The site on this bacterial response regulatory domain-containing protein posed a mixed chemical problem: a cluster of carboxylates lay beside aromatic and aliphatic side chains, with lysines nearby. A binder had to cover the nonpolar surface while compensating any charged groups that it shielded from water.

Target sequence: MARKILLIEDDMALANLYKMELESKGNTVIHVAEGSLAVEAVRQNTPDVVLLDVMLPGKNGLEILQEVRDSEDIKNAKVVMLTNFGNEENVSTALELGALDYIMKYKITPSEMSDKIASLLGDSTESVVKVTD

Starting minibinder, 68 residues: NPPMTKAEVDAEFRRRLPELLRQQREGFGEVLRERGGDPAAIAMFAIVAAASLRKLVREYERKRRAAQ

The two are predicted to dock like this:
């Protein structure tokens, strides 16, 4: 199913890889490389899902998620958190803030991530498999 | 937000780099256990590991340049 995806990722090589794979599946991908622009990008683009990197320069992805939840017009945006490496203790924070999932990028290929996004958006009652379990 | 000293920035980096490398080693073990020798999984791990190191180093350089 084709979706509008907002990808918030500052590493350009990784972002281009994800964008290429997601677009090959028929999605429209809007890429934002700076965390300071993320909240306004959600507001302006009204994406079907936001792929939000936790580790962004200056502004942490969890802070961005909190700000989205605090903003009445976009508080219900669907957000999937992505992380490269890091402490999995942030998983509970992300889920408490209503993230759909928390994905460790090193454990999943771009094709598998595309399939996971489709699954998360196509059946909201489906159990989500966490990479760290 | 508050200005850090160059010494504080250096200390932060000396703490964070070994931790990242340890997390990458543990993550590589997970990929091997779960995916075996699948070349696509290994390549993706390498790409993400490189990206993570680039992010840490760039943040360190930015903070050090701005520090007192």
């Amino acid at each position: 199913m084709a979706r509008k995806i907002l990808l918030i990722e500052d590493d350009m090589a990784l972002a281009n890889l994800y964008k290429m794979e997601l677009e090959s599946k028929g999605n429209t991908v809007i890429h934002v490389a700076e965390g300071s622009l993320a909240v306004e990008a959600v507001r302006q683009n009204t994406p079907d899902v936001v792929l939000l990197d936790v580790m962004l320069p200056g502004k942490n992805g969890l802070e961005i998620l909190q700000e989205v939840r605090d903003s009445e017009d976009i508080k219900n945006a669907k957000v999937v958190m992505l992380t490269n490496f890091g402490n999995e203790e942030n998983v509970s924070t992300a889920l408490e803030l209503g993230a759909l999932d928390y994905i460790m990028k090193y454990k999943i290929t771009p094709s598998e991530m595309s399939d996971k996004i489709a699954s998360l958006l196509g059946d909201s009652t489906e159990s989500v498999v966490k990479v760290t379990d | 937000n508050p200005p850090m000293t160059k010494a504080e920035v250096d200390a932060e980096f000396r703490r964070r780099l070994p931790e990242l490398l340890r997390q990458q080693r543990e993550g590589f073990g997970e990929v091997l256990r779960e995916r075996g020798g699948d070349p696509a999984a290994i390549a993706m791990f390498a790409i993400v590991a490189a990206a993570s190191l680039r992010k840490l180093v760039r943040e360190y350089e930015r903070k050090r340049r701005a520090a007192q």

The binder engaged the site through two helices, and each round applied edits to the current lead, initially the starting design. All structures and outcomes were computed predictions, and none was measured in an experiment.

## Round 1

R35Y/R54K replaced two binder arginines. Arg35 in helix 1 had paired with target Glu112 and hydrogen-bonded to the Lys107 backbone, while Arg54 in helix 2 had paired with target Asp11. With these edits in place, the binder was predicted to underperform the starting design by a wide margin. No reliable binding mode emerged. Tyrosine cannot replace a salt bridge and lysine offers different hydrogen-bond geometry, so either edit may have contributed.

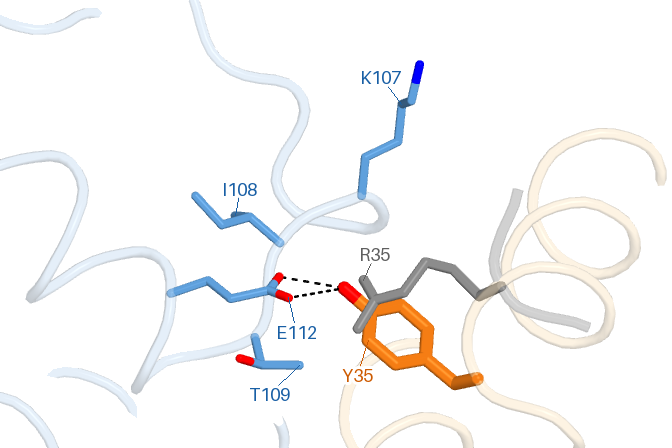
R35Y near target Lys107 and Glu112, with the old side chain gray, the new one orange and target residues blue. In every panel, a dashed line is a polar contact in that particular model; the discussion ignores those that don't recur across predictions.

## Round 2

V48W/A51K enlarged two helix 2 residues: Val48, which had rested against target Asn84, Phe85, Lys105 and Tyr106, and Ala51, which had touched target Asp11. Introduced into the binder, the pair gave a severely compromised predicted affinity. The binder could not be placed with confidence, possibly because the added bulk held its helix off the surface.

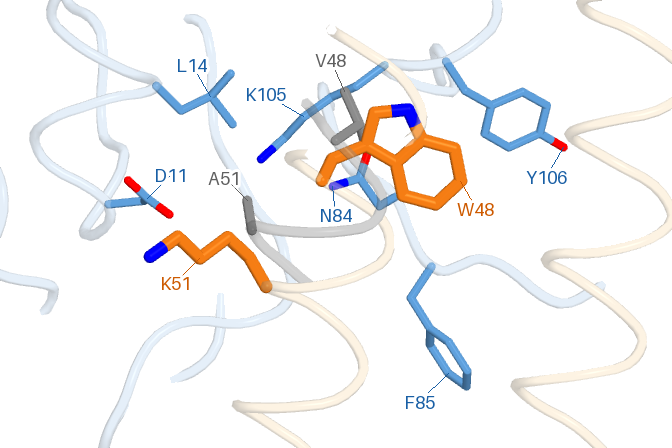
V48W/A51K with target Asp11, Asn84, Phe85 and Tyr106.

## Round 3

R14E/K55R changed Arg14 in helix 1, which had no persistent target contact, and Lys55 in helix 2, which had bridged target Glu9, Asp10 and Asp53 and hydrogen-bonded to the Met55 backbone. The variant was expected to bind far more tightly than the starting design, and it became the current lead.

Binder Arg55 kept those polar interactions and also packed against target Met55 and Pro57. Binder Ala51 reached target Leu14, and binder Arg58 paired with target Asp10. The broad guanidinium group plausibly suited the clustered carboxylates, although its effect was not separated from that of R14E.

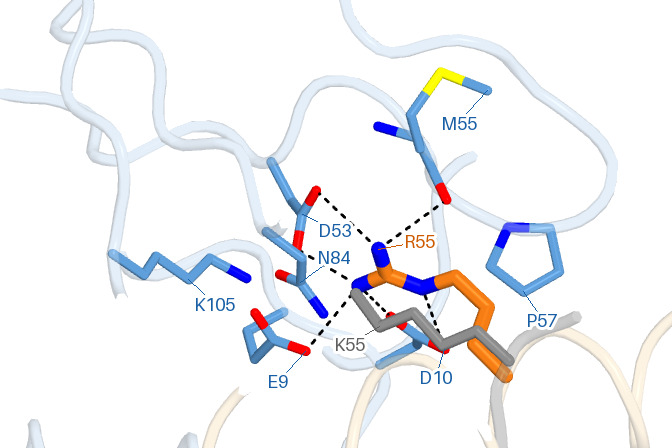
K55R with target Glu9, Asp10, Asp53, Met55 and Pro57.

## Round 4

V48Y/R55N altered the binder valine beside target Asn84 and Tyr106 and the arginine in the acidic cluster. Once the binder acquired these edits, the modelled complex was much less stable. Its geometry was uncertain, but crowding by tyrosine and loss of the positive charge were both plausible causes.

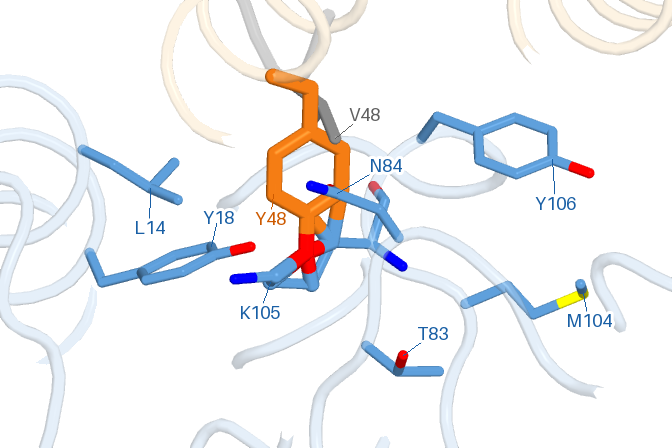
V48Y with target Leu14, Asn84, Lys105 and Tyr106.

## Round 5

R55D/R58N replaced binder Arg55 at the acidic cluster and its helix 2 neighbor Arg58, which had bridged target Asp10 and Asp11. When introduced, the edits greatly impaired predicted binding. No dependable arrangement was found. Aspartate probably repelled the target carboxylates, and neutral asparagine could not have compensated.

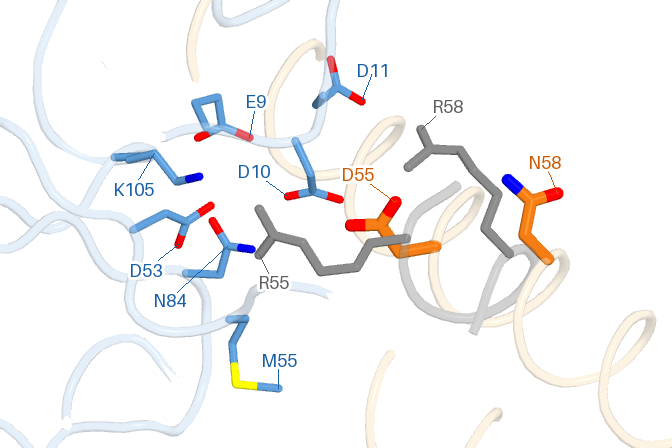
R55D/R58N with target Glu9, Asp10, Asp11 and Asp53.

## Round 6

A40L/V48G changed helix 2 at Ala40, which had grazed target Thr109, and at the closely packed Val48. The predicted effect was much weaker binding. The interface was left undefined. Glycine would remove packing and could loosen the helix, though a penalty from binder Leu40 was not excluded.

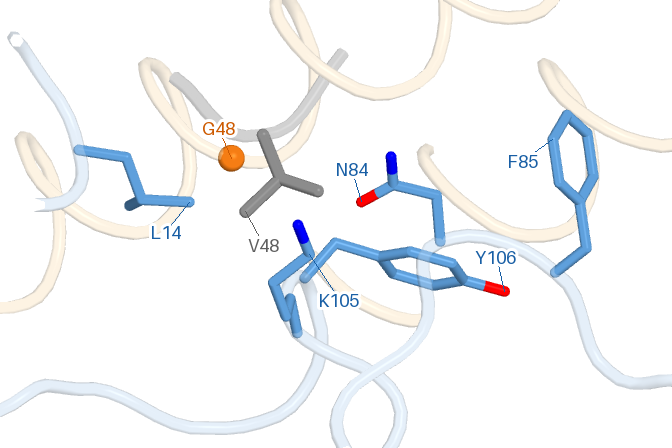
V48G with target Asn84, Phe85, Lys105 and Tyr106.

## Round 7

F45H/R54K replaced Phe45 in helix 2, which had lain against target Phe85 and Tyr106, and the arginine paired with target Asp11. With both in place, the binder was predicted to fall far short of the current lead. No trustworthy complex resulted. The smaller, more polar histidine may have suited the aromatic patch poorly, but R54K, shared with round 1, was also a candidate.

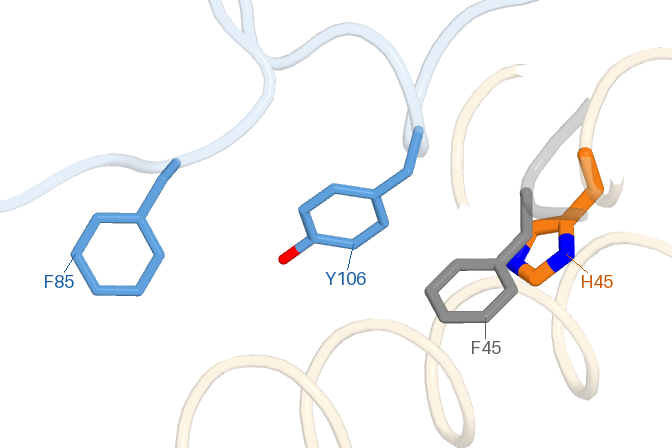
F45H with target Phe85 and Tyr106.

## Round 8

E30F/M44Q/F45S spanned both helices. Binder Glu30 had made polar contacts with target Tyr106 and Lys107, binder Met44 had covered target Leu17, Tyr18 and Pro110, and binder Phe45 had met the aromatic patch. Together, the edits gave a sharply reduced computed affinity. New contacts could not be assigned, but lost nonpolar packing and a lost salt bridge may both have mattered.

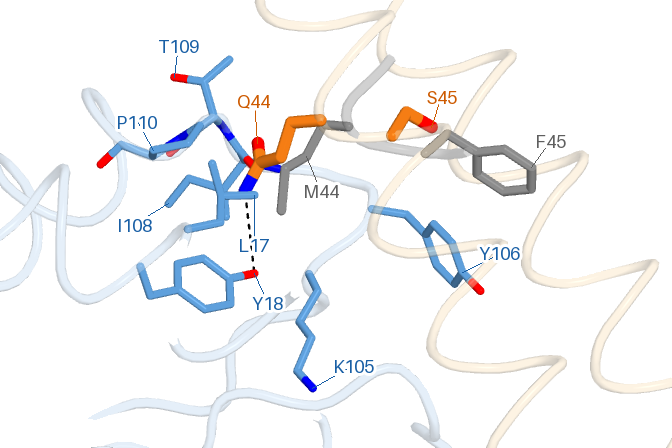
M44Q/F45S with target Leu17, Tyr18, Tyr106 and Pro110.

## Round 9

A40D/S52M/R54S changed three helix 2 residues: Ala40 near target Thr109, Ser52, which had hydrogen-bonded to target Asn84 and touched Phe85, and Arg54 opposite target Asp11. This variant was expected to bind much more weakly than the current lead. Its placement was unresolved, perhaps because the polar links to target Asn84 and Asp11 were removed together.

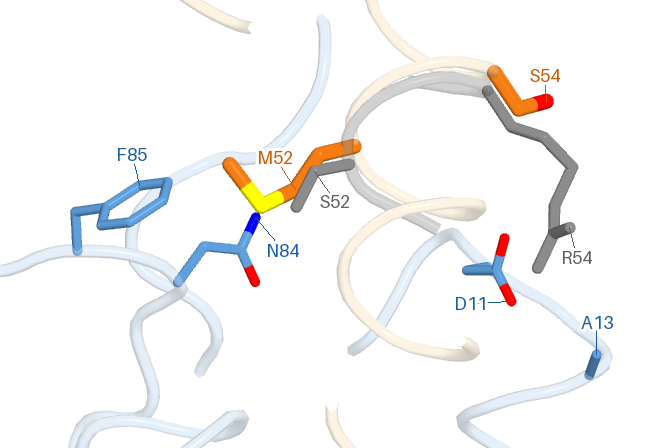
S52M/R54S with target Asp11, Asn84 and Phe85.

## Round 10

M44Q/R55K replaced the binder methionine on target Leu17, Tyr18 and Pro110 and returned lysine to the acidic cluster. With these edits acquired, the complex was predicted to be less stable.

Binder Gln44 hydrogen-bonded to the backbone of target Lys105 and Ile108 but gave up Leu17 and Tyr18. Binder Lys55 kept the salt bridges without packing against target Met55 or Pro57. Reduced packing at either position could explain the decline.

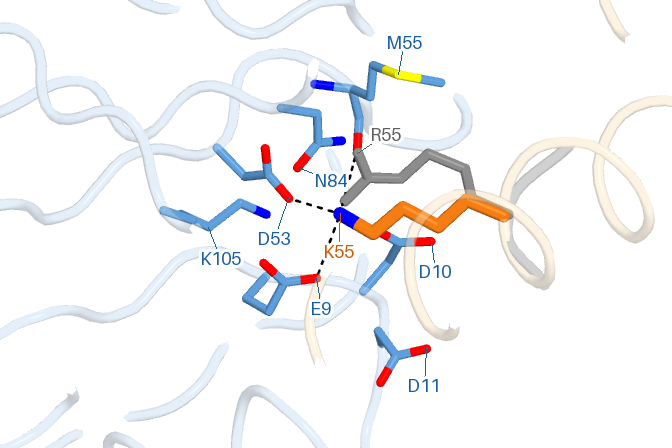
R55K with target Glu9, Asp10, Asp53 and Met55.

## Round 11

M44W alone replaced that same methionine on target Leu17, Tyr18 and Pro110. When introduced, it improved predicted binding, and it was carried into the current lead.

Binder Trp44 retained those contacts, added target Leu14, Tyr106 and Thr109, and hydrogen-bonded to the backbone of target Lys105 and Ile108. The indole, a broad nonpolar ring system with an NH donor, apparently combined the packing of methionine with the backbone recognition seen for glutamine.

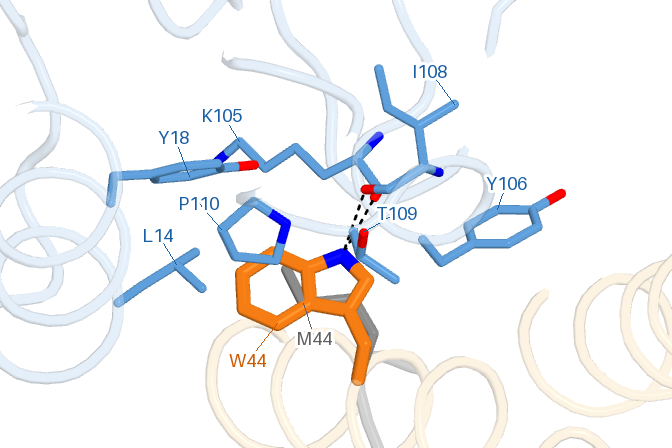
M44W with target Leu14, Tyr18, Lys105, Ile108 and Pro110.

## Round 12

W44L/A51M removed the binder tryptophan from that pocket and lengthened Ala51, which had touched target Asp11 and Leu14. The computed effect was that binding became far weaker. No credible docking remained. Leucine may have underfilled the pocket and could offer no side-chain hydrogen bond, while methionine may have crowded the interface.

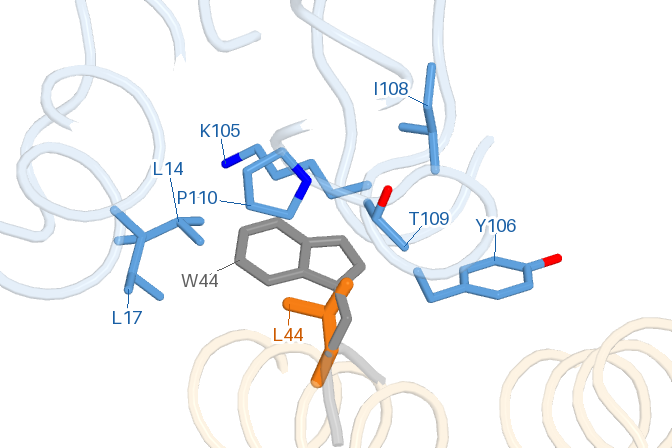
W44L with target Leu14, Leu17, Ile108 and Pro110.

## Round 13

G29E replaced a helix 1 glycine that had no lasting contact with the target. With it in place, the binder matched the current lead in predicted binding, and the edit was not retained. Binder Glu29 likewise found no steady partner, consistent with a position outside the interface.

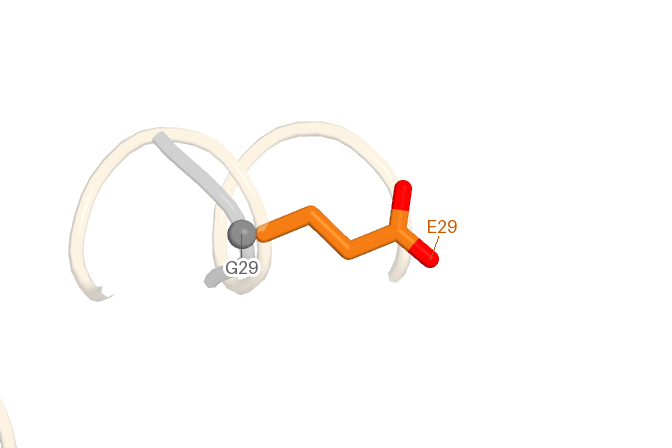
G29E, with no target residue near enough to be drawn.

## Round 14

W44I/V48S/S52Y changed the binder's pocket tryptophan, Val48 against target Asn84, Lys105 and Tyr106, and Ser52 beside target Asn84 and Phe85. The combination gave a heavily compromised predicted affinity. Without a reliable structure, the cause could only be inferred: packing was probably lost at the first two positions, and tyrosine may have been too large for the third.

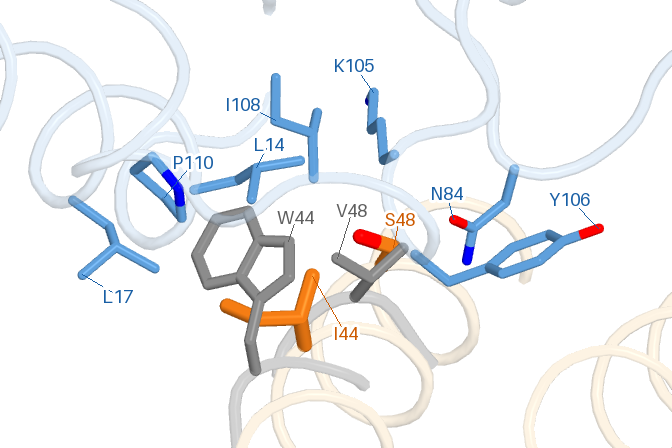
W44I/V48S with target Leu14, Leu17, Asn84 and Tyr106.

## Round 15

Q24M/G29E/A46F altered Gln24 in helix 1, which had leaned on target Phe85, and binder Gly29 and Ala46, neither in steady target contact. The variant was expected to bind more tightly than the current lead, and all three edits were carried forward.

Of the new binder residues, only Met24 consistently touched the target, again at Phe85. A thioether may suit that ring better than an amide, while Phe46 in helix 2 could have acted through the binder's own fold. G29E alone had been neutral, but the other two edits were not separated.

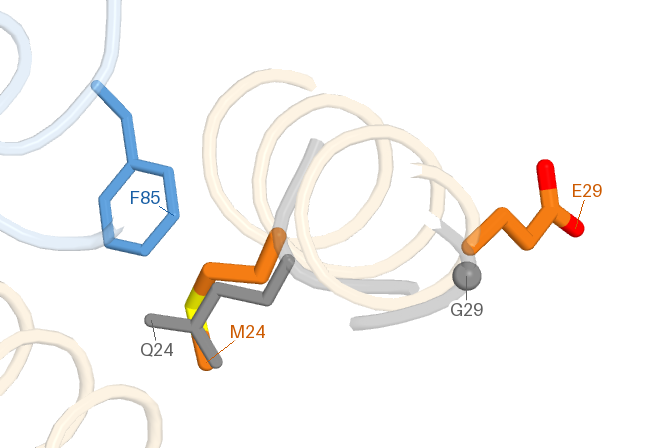
Q24M/G29E with target Phe85.

## Round 16

A51L enlarged the binder alanine facing target Asp11 and Leu14. Once the binder acquired it, the modelled complex was less stable.

Binder Leu51 kept both partners, but contacts shifted elsewhere. Binder Trp44, Ile47 and Arg55 lost packing against target Tyr18, Leu17 and Met55, respectively, although binder Glu34 gained a salt bridge to target Lys107 and Trp44 gained packing against target Lys105. The larger side chain probably nudged helix 2 out of its seat.

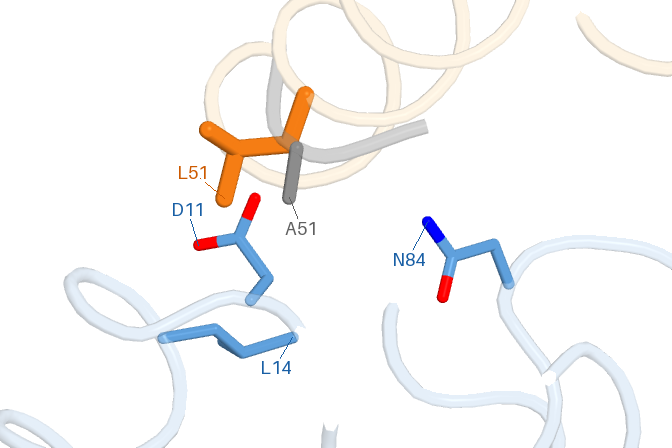
A51L with target Asp11, Leu14 and Asn84.

## Round 17

Q23M/W44Y/I47V changed binder Gln23 on target Phe85, the pocket tryptophan, and binder Ile47 on target Leu17. When introduced together, the edits impaired predicted binding.

Binder Met23 still met target Phe85. Binder Tyr44 hydrogen-bonded to target Tyr18 but lost the backbone hydrogen bonds and the contacts with target Leu14 and Tyr106, while binder Val47 only brushed the target leucines. Poorer coverage of this nonpolar region was a likely cause, though no edit was isolated.

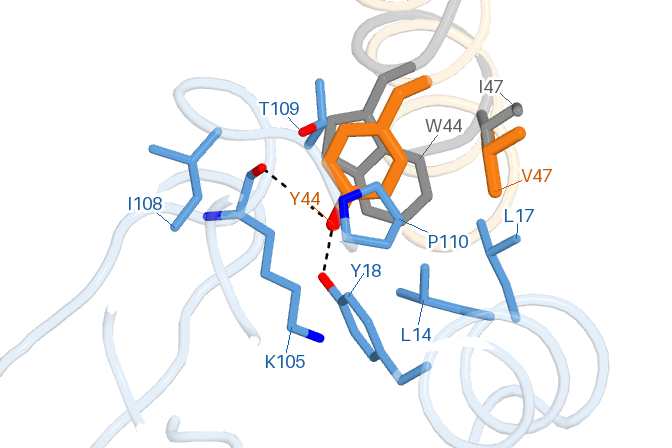
W44Y/I47V with target Leu14, Leu17, Tyr18 and Pro110.

## Round 18

E30K reversed the charge of a helix 1 glutamate that had hydrogen-bonded to target Tyr106 and paired with Lys107. Predicted binding became neither stronger nor weaker, and the current lead was kept. Binder Lys30 lost both interactions and sat near the like charge of target Lys107. The contacts did not explain this tolerance, although solvent screening may have contributed.

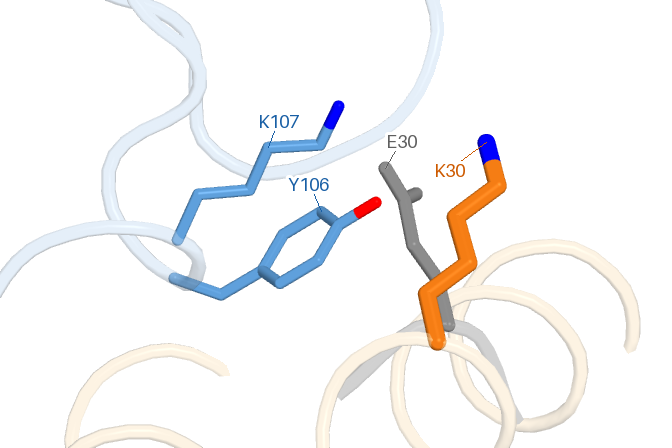
E30K with target Tyr106 and Lys107.

## Round 19

M24L replaced the helix 1 methionine lying against target Phe85. With it in place, the binder was predicted to underperform the current lead. Binder Leu24 still touched the ring, but binder Phe45 and Ser52 no longer did. The branched side chain may have disturbed shared packing that flexible methionine had accommodated.

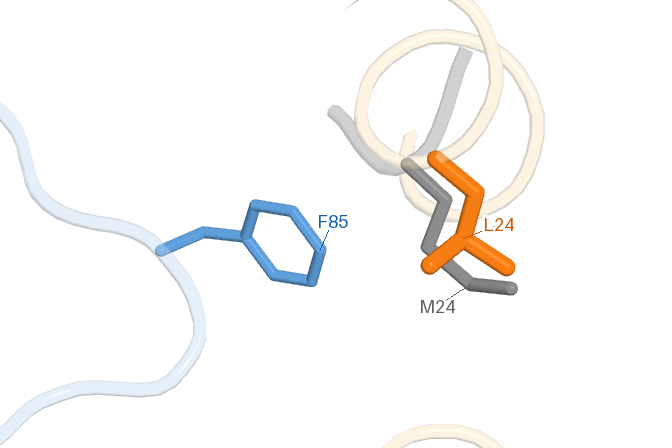
M24L with target Phe85.

## The final design and the preferences of the site

The best design came from round 15 and carried R14E/Q24M/G29E/M44W/A46F/K55R. Its interface was confidently modelled, and its predicted binding was far better than that of the start.

Final sequence: NPPMTKAEVDAEFERRLPELLRQMREGFEEVLRERGGDPAAIAWFFIVAAASLRRLVREYERKRRAAQ

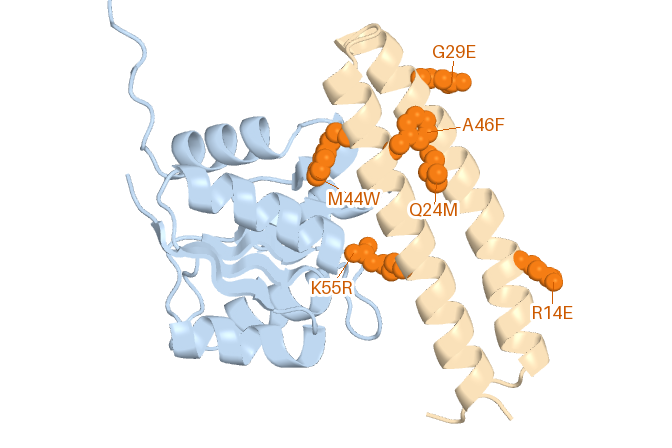
The final complex, with the target pale blue, the binder pale orange and side chains that differ from the start as orange spheres.

The predictions favored a binder anchored at two places along helix 2. At position 44, the target preferred tryptophan, which covered a nonpolar pocket while hydrogen-bonding to its backbone. At position 55, arginine appeared best suited to the acidic cluster, supported by binder Arg54 and Arg58, although this evidence came from combined edits. Between the anchors, the favored designs kept compact Val48, Ala51 and Ser52, with Ile47 against target Leu17. Binder Phe45 and Met24 covered target Phe85, and binder Arg35 paired with target Glu112.

The predictions argued against leucine at binder positions 24 and 51. Less directly, they disfavored smaller residues at 44, polar residues at 45, large rings or very small residues at 48, bulk at 52, and removal of the interfacial arginines. Binder positions 29 and 30 tolerated the charge changes tried.